# Substitutions in a nanobody against TmlT

The target is the TmlT protein from Gammaproteobacteria: MTLAQGNYHIAISAEQLTDGQSMALKINGYNILLCKFDDQYYAFKNSCPHQSRPMTNAKVKAGKLICPMHGAQFSLSDGASMGSLTNRPLTRYEILVDNNAVHIKLPNEIESVSC

The starting binder is a 126-residue nanobody: EVQLLESGGGEVQPGGSLRLSCAASGFTFSNNAMSWYRQAPGKQREWVSTIRVDGGTDYAESVKGRFTISRDNAKNTLYLQMSSLRAEDTAVYYCAAIVQSENFRPGQTLEITVYWGQGTLVTVKP

Modelled complex:
């Protein structure tokens, strides 16, 4: 399976993430939360829709992401809100696991060109 | 300050070969993944290939089997050997450094900054 369609093709070692945990990433201004549950990986925008706060260190249990700020819950499979704190879903990023690495596809429009 | 300088571009006939180089400075070269990207006129920049810190290599399907990425950590230099070139390979080729924080710990954000070179033009003529 090919991994190339977006502007960035970022490989993160799969061994860095423990089942039930999340890892925050910041890639050229994109705030990403990478989650592992039941040997599956999920990537979301690291901004809770409830109040736009980071979800760094969010716990992952029973197929849900639990925002650490106020406990808003979201389905891992589609990012849908699973409670009354917000009706806005998580923003999802496509990923692929290959060669003991997790590859994250980022949007095609990245405005920062650093030098 | 991170600096990346590509060289080796030029005009070549279909089926020909070129070797691109990228001289890098301003970061610990051997501790970071390095990539090549390209941008054809009027198109978005697209990923071509990556060499990871452990030496593993990844290629876009469109170049697999024709392009070889390599690095020389003693010279802080990234290479792209291009063979069997086609008209669709015509583009400006950019070196990219994928620089991540070195002391990641659980609970901390892993920051990744992508730095770009100026690019070198490769033209494959009919």
């Amino acid at each position: 399976m090919t991994l190339a369609q977006g502007n960035y093709h970022i490989a993160i070692s799969a061994e860095q993430l423990t089942d039930g945990q999340s890892m925050a990433l910041k890639i050229n201004g994109y705030n990403i939360l990478l989650c592992k549950f039941d040997d599956q990986y999920y990537a979301f925008k690291n901004s809770c829709p409830h109040q736009s706060r980071p979800m760094t260190n969010a716990k992952v249990k029973a197929g849900k992401l639990i925002c650490p700020m106020h406990g808003a819950q979201f389905s891992l499979s589609d990012g849908a809100s699973m409670g009354s704190l917000t009706n806005r879903p998580l923003t999802r990023y496509e990923i692929l696991v290959d060669n003991n690495a997790v590859h994250i596809k980022l949007p095609n429009e990245i405005e920062s060109v650093s030098c | 300050e991170v600096q990346l300088l590509e060289s080796g571009g030029g005009e070549v006939q279909p089926g020909g070969s070129l070797r691109l180089s990228c001289a890098a400075s301003g970061f610990t070269f051997s501790n970071n993944a390095m990539s090549w990207y390209r941008q054809a006129p009027g198109k978005q920049r697209e990923w071509v290939s990556t060499i990871r810190v452990d030496g593993g290599t990844d290629y876009a399907e469109s170049v697999k089997g024709r392009f070889t990425i390599s690095r020389d950590n003693a010279k802080n230099t990234l290479y792209l050997q291009m063979s069997s070139l086609r008209a669709e390979d015509t583009a400006v080729y950019y070196c990219a450094a994928i620089v991540q924080s070195e002391n990641f710990r659980p609970g901390q954000t892993l920051e990744i900054t992508v730095y770009w070179g100026q690019g070198t033009l490769v033209t494959v003529k009919p």

All structures and binding effects described here are computed, not measured in a laboratory. Numbering runs sequentially along each chain and follows no antibody scheme. Residues belong to the binder unless labelled as the target's.

The binder's third hypervariable loop, CDR3, lies along the target strand Met23–Ile27 and reaches the adjoining loop at target Asn28. Framework residues Trp47 and Trp116 meet a second strand, at target His9 and Tyr8 respectively. Each trial modifies the current lead, initially this starting design, and is compared with it.

## Trial 1: Leu110→Pro

Carrying Leu110→Pro, the binder is predicted to attach far less firmly. Leu110, in CDR3, forms backbone hydrogen bonds with target Ala24 and Lys26 and rests against target Leu25. The variant has no reliable bound structure. Proline lacks an amide hydrogen and restricts the backbone, so it probably disrupts this strand-like pairing. Leucine stays.

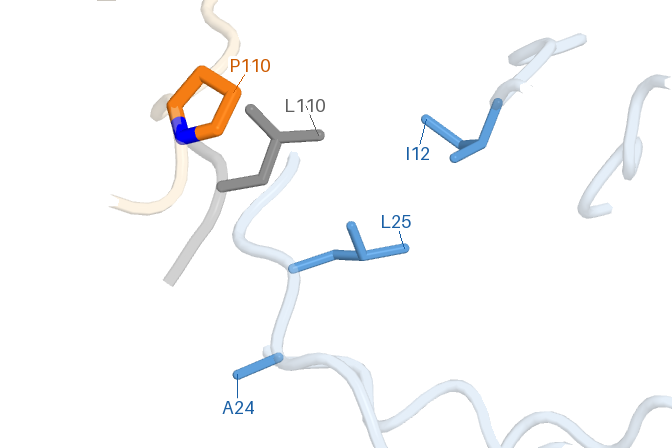
Leu110→Pro overlaid on the earlier pose, with the old side chain gray, the new one orange, and target Ile12, Ala24 and Leu25 blue. Only one of the repeated predictions is pictured each time, with dashes for its possible hydrogen bonds; the text counts only contacts that most of the models share.

## Trial 2: Thr109→Leu

Bearing Thr109→Leu, the binder is expected to bind less strongly. Thr109, in CDR3, lies against target Ala24, Leu25 and Lys26, whereas the variant cannot be placed with confidence. Threonine is compact and branched at its beta carbon, which favors an extended backbone, and leucine may fit less well on both counts. Threonine stays.

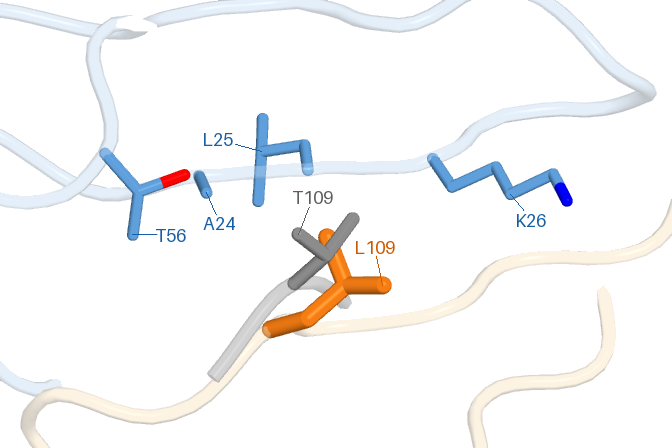
Thr109→Leu beside target Ala24, Leu25, Lys26 and Thr56.

## Trial 3: Ile112→Arg

In modelled binding, the Ile112→Arg variant is severely impaired. Ile112 continues the CDR3 backbone pairing, with target Lys26 and Asn28, and touches target Ile27. No dependable pose emerges with arginine, whose long, charged side chain probably suits this hydrophobic contact poorly. The substitution is dropped.

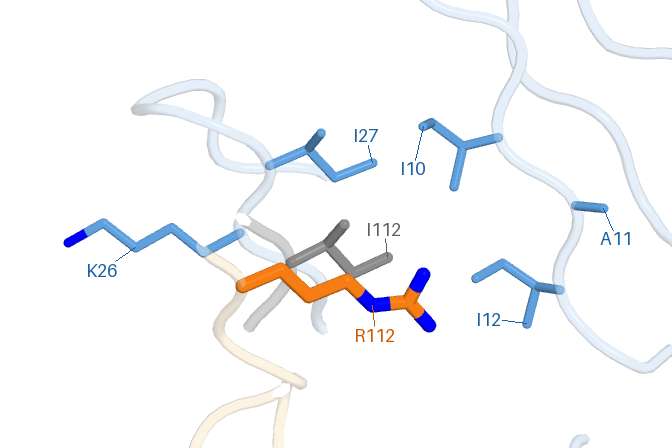
Ile112→Arg overlaid on the earlier pose, near target Ile10, Ala11 and Ile27.

## Trial 4: Thr113→Asp

With Thr113→Asp, predicted affinity stays about the same. Both side chains only graze target Asn28, which suggests why this CDR3 position accepts a charge when its neighbor does not. The current lead keeps threonine.

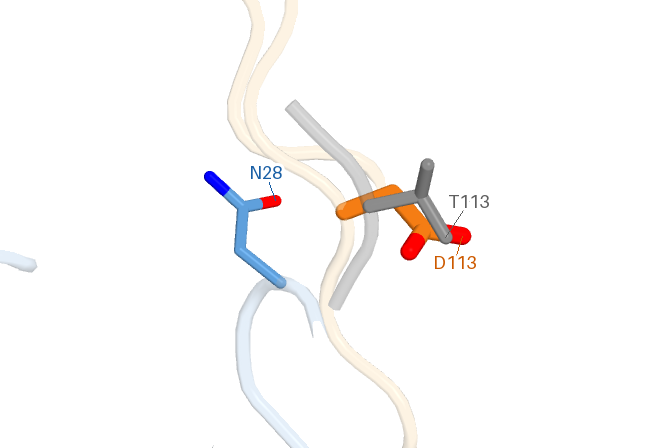
Thr113→Asp beside target Asn28.

## Trial 5: Thr109→Phe

Against the current lead, Thr109→Phe is computed to be weaker. Threonine's fit against target Ala24, Leu25 and Lys26 gives way to an uncertain pose. As with leucine, a larger hydrophobic side chain seems a poor replacement for a small, beta-branched one, and it is not kept.

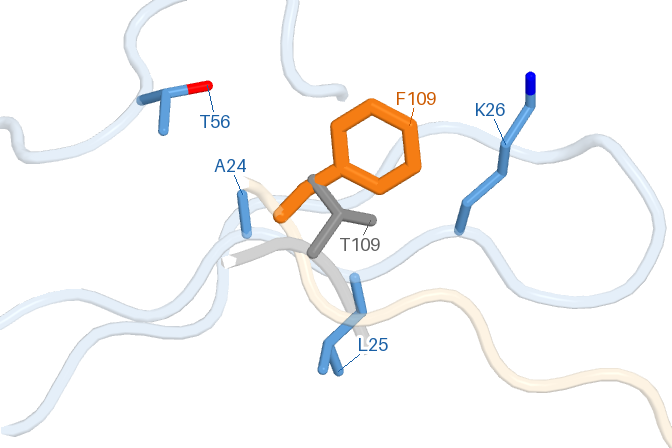
Thr109→Phe beside target Ala24, Leu25, Lys26 and Thr56.

## Trial 6: Ile112→Asp

The Ile112→Asp form is predicted to grip the target far less tightly. Isoleucine pairs with the target strand and covers target Ile27, but aspartate yields no credible complex. Charges of both signs fare badly, probably because burying either against a hydrophobic surface means stripping away its water. Isoleucine stays.

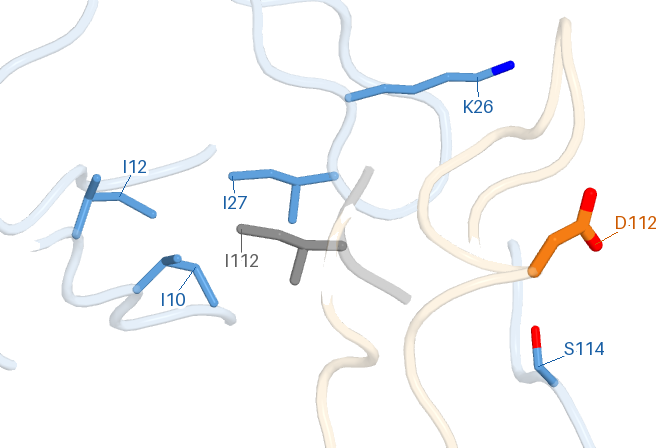
Ile112→Asp overlaid on the earlier pose, near target Ile10, Lys26 and Ile27.

## Trial 7: Phe104→Tyr

Carrying Phe104→Tyr, the binder is expected to attach more firmly. Either ring at this CDR3 position leans on target Met23, and the added hydroxyl shows no hydrogen bond to the target. Elsewhere, Arg52 now meets target Ala101 and Asp58 meets target His103. These contacts may contribute, since the local ones do not explain the gain. The variant becomes the current lead.

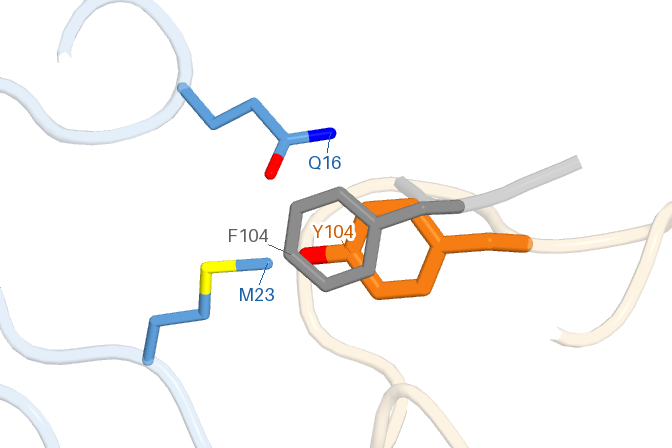
Phe104→Tyr beside target Gln16 and Met23.

## Trial 8: Leu110→Gly

Bearing Leu110→Gly, the binder is predicted to bind much less strongly. In the current lead, leucine touches both target Met23 and Leu25, while the glycine variant has no trustworthy placement. Glycine can still form backbone hydrogen bonds, so lost side-chain packing and added flexibility are the likely causes. Leucine is retained.

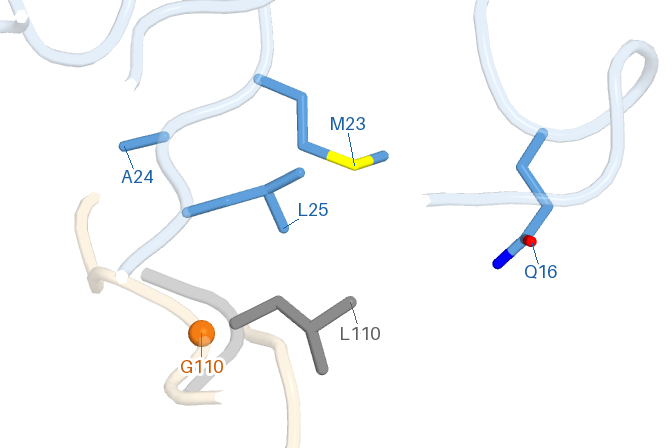
Leu110→Gly beside target Met23, Ala24 and Leu25.

## Trial 9: Leu110→Pro

In computed binding, the Leu110→Pro variant, now with Tyr104 present, is impaired. The binder shifts, and proline keeps the contact with target Leu25 and the backbone bond to target Lys26. It loses target Met23 and the bond to target Ala24, consistent with its missing amide hydrogen. Trp47 and Arg52 also lose contacts, with target His9 and Ala101 respectively. The current lead stands.

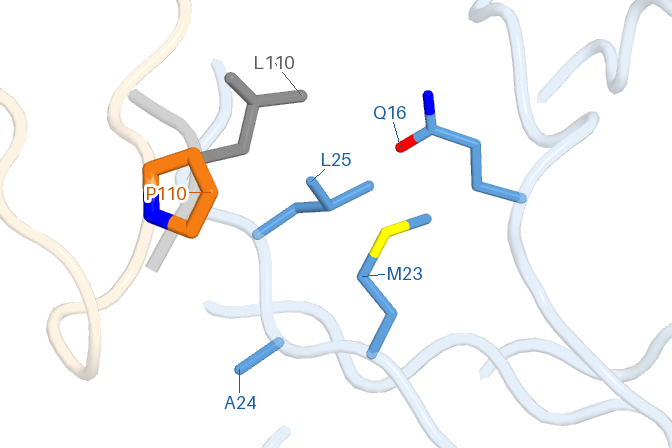
Leu110→Pro beside target Gln16, Met23, Ala24 and Leu25.

## Trial 10: Asp58→Thr

With Asp58→Thr, affinity is expected to increase. Asp58, in CDR2, touches target His103 but holds its negative charge close to target Asp98. Neutral threonine contacts both and hydrogen-bonds to the histidine, so relief of repulsion is a plausible explanation.

The pose also moves. Framework Tyr37 trades a hydrogen bond to the backbone of target His9 for bonds to that residue's side chain and to the backbone of target Tyr8. Trp47 moves from target His9 to target Tyr8, which Trp116 leaves. Thr58 joins Tyr104 in the current lead.

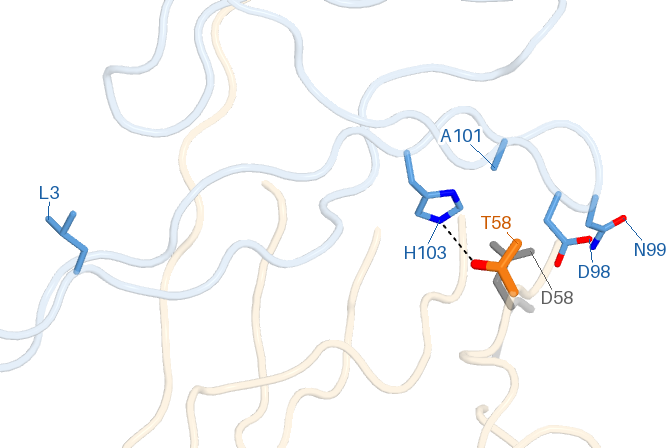
Asp58→Thr beside target Asp98, Asn99, Ala101 and His103.

## Trial 11: Val114→Tyr

Against the current lead, Val114→Tyr is modelled as roughly equivalent. Valine, in CDR3, touches target Asn28 and bonds to it through its own backbone. Tyrosine keeps both interactions, reaches target His9 and Ile27, and hydrogen-bonds to the backbone of target Ile10. However, Tyr37 and Trp116 lose interactions with target His9, perhaps cancelling the gains. Valine stays.

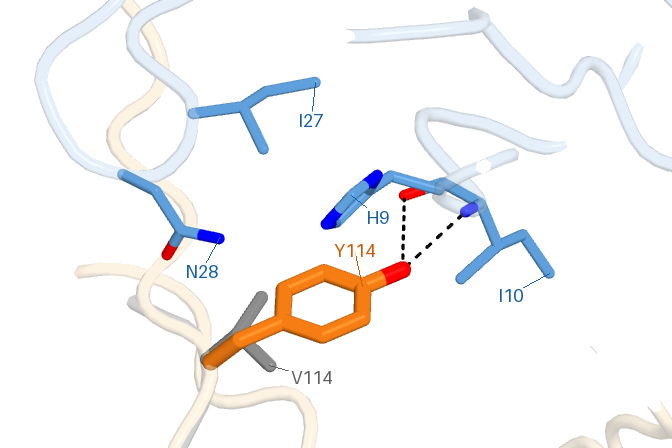
Val114→Tyr beside target His9, Ile10, Ile27 and Asn28.

## Trial 12: Leu110→Trp

The Leu110→Trp form is computed to grip far less tightly. Leucine fits against target Met23 and Leu25, whereas tryptophan leaves the binder without a convincing pose. Its double ring may be too bulky to fit while the backbones stay paired. It is not carried forward.

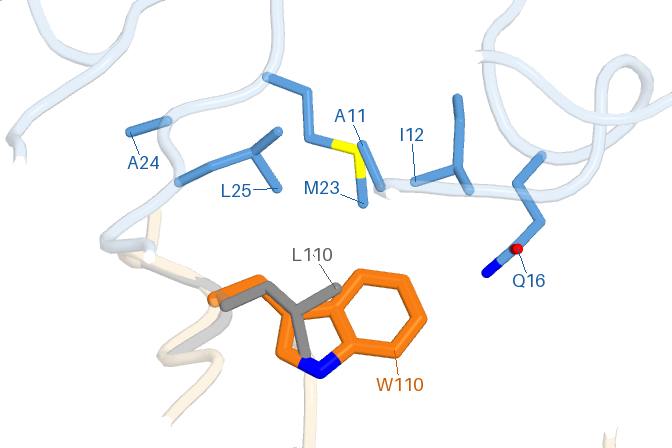
Leu110→Trp beside target Ile12, Met23, Ala24 and Leu25.

## Trial 13: Arg52→Thr

Carrying Arg52→Thr, the binder is predicted to attach about as firmly. Arg52, in CDR2, contacts target Ile10 and Ala101 and bonds to the backbone of target Asn99, while threonine only brushes the alanine. Some packing is also lost elsewhere, but new interactions, including a hydrogen bond from Thr58 to target Asp98, may compensate. Arginine stays.

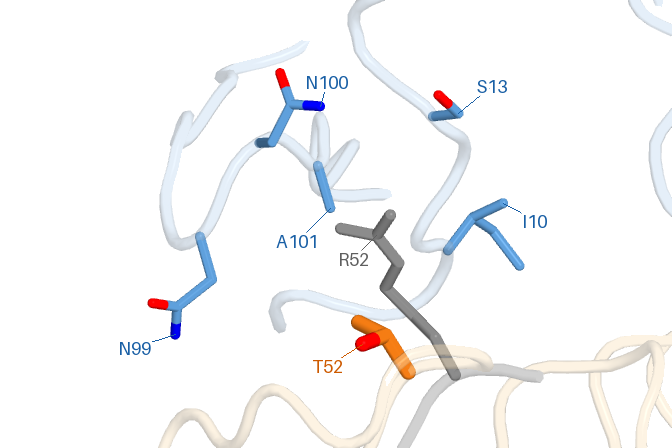
Arg52→Thr beside target Ile10, Asn99 and Ala101.

## Trial 14: Leu110→Tyr

Bearing Leu110→Tyr, the binder is expected to bind less strongly. Tyrosine preserves leucine's backbone bonds and packing partners and adds target Ile12, so the contacts alone do not explain the decline. Crowding or a partly buried hydroxyl could be responsible. Leucine remains.

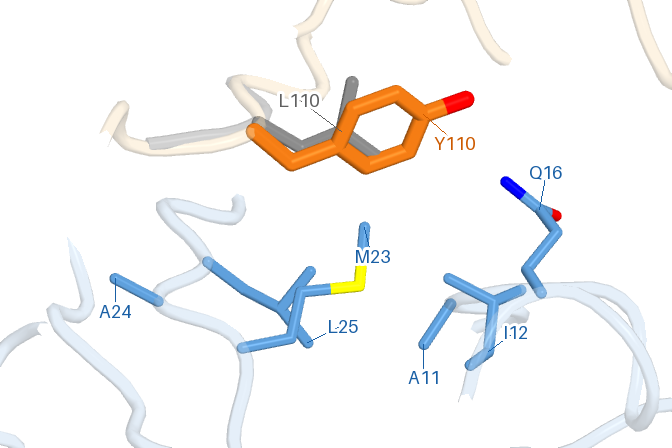
Leu110→Tyr beside target Ile12, Met23, Ala24 and Leu25.

## Trial 15: Ile98→His

In predicted binding, the Ile98→His variant is greatly improved. Both residues, at the start of CDR3, rest on target Ile10. Elsewhere, Glu46 gains contact with target Gly6, Val114 meets target His9, and Thr50 replaces Thr58 as hydrogen-bond partner to target His103. The flat, polar ring may let the surrounding interface settle better, though these changes do not clearly explain so large a gain. His98 enters the current lead.

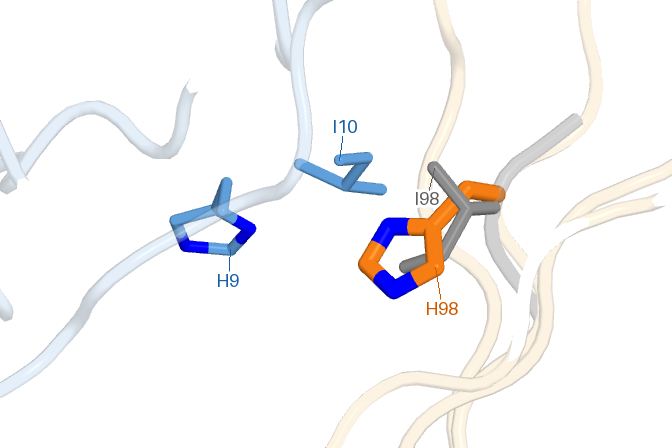
Ile98→His beside target His9 and Ile10.

## Asp58→Thr + Ile98→His + Phe104→Tyr

The best design of the series has this sequence: EVQLLESGGGEVQPGGSLRLSCAASGFTFSNNAMSWYRQAPGKQREWVSTIRVDGGTTYAESVKGRFTISRDNAKNTLYLQMSSLRAEDTAVYYCAAHVQSENYRPGQTLEITVYWGQGTLVTVKP

It is predicted to bind far better than the start, with a confidently modelled interface.

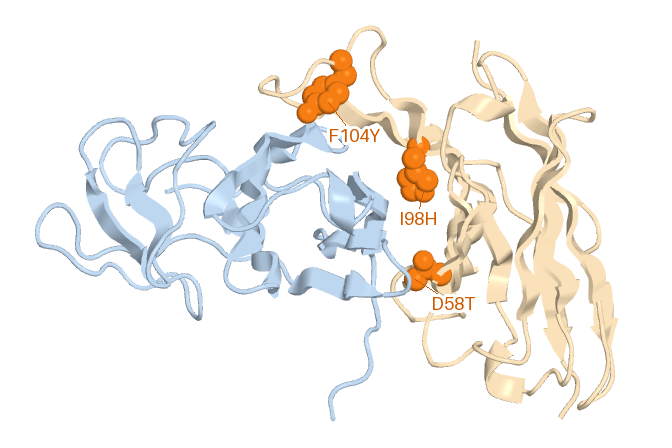
The whole final complex, with the target pale blue, the binder pale orange, and the side chains of Thr58, His98 and Tyr104 as orange spheres.

## What this target wants from a binder

The predictions favor a CDR3 whose backbone pairs with target Ala24, Lys26 and Asn28 through positions 110 and 112, each carrying a medium-sized aliphatic side chain. They prefer compact threonine at 109, tyrosine at 104 against target Met23, and histidine at 98 against target Ile10.

Beyond CDR3, they favor neutral threonine at 58 beside target Asp98, which forms a salt bridge with Lys64 in the final model. Tyr37, Trp47 and Thr50 supply further contacts, though their importance is untested. Positions 52, 113 and 114 tolerate the substitutions tried.

The predictions argue against proline, glycine or large rings at 110, either charge at 112, bulky hydrophobic residues at 109, and a negative charge facing target Asp98.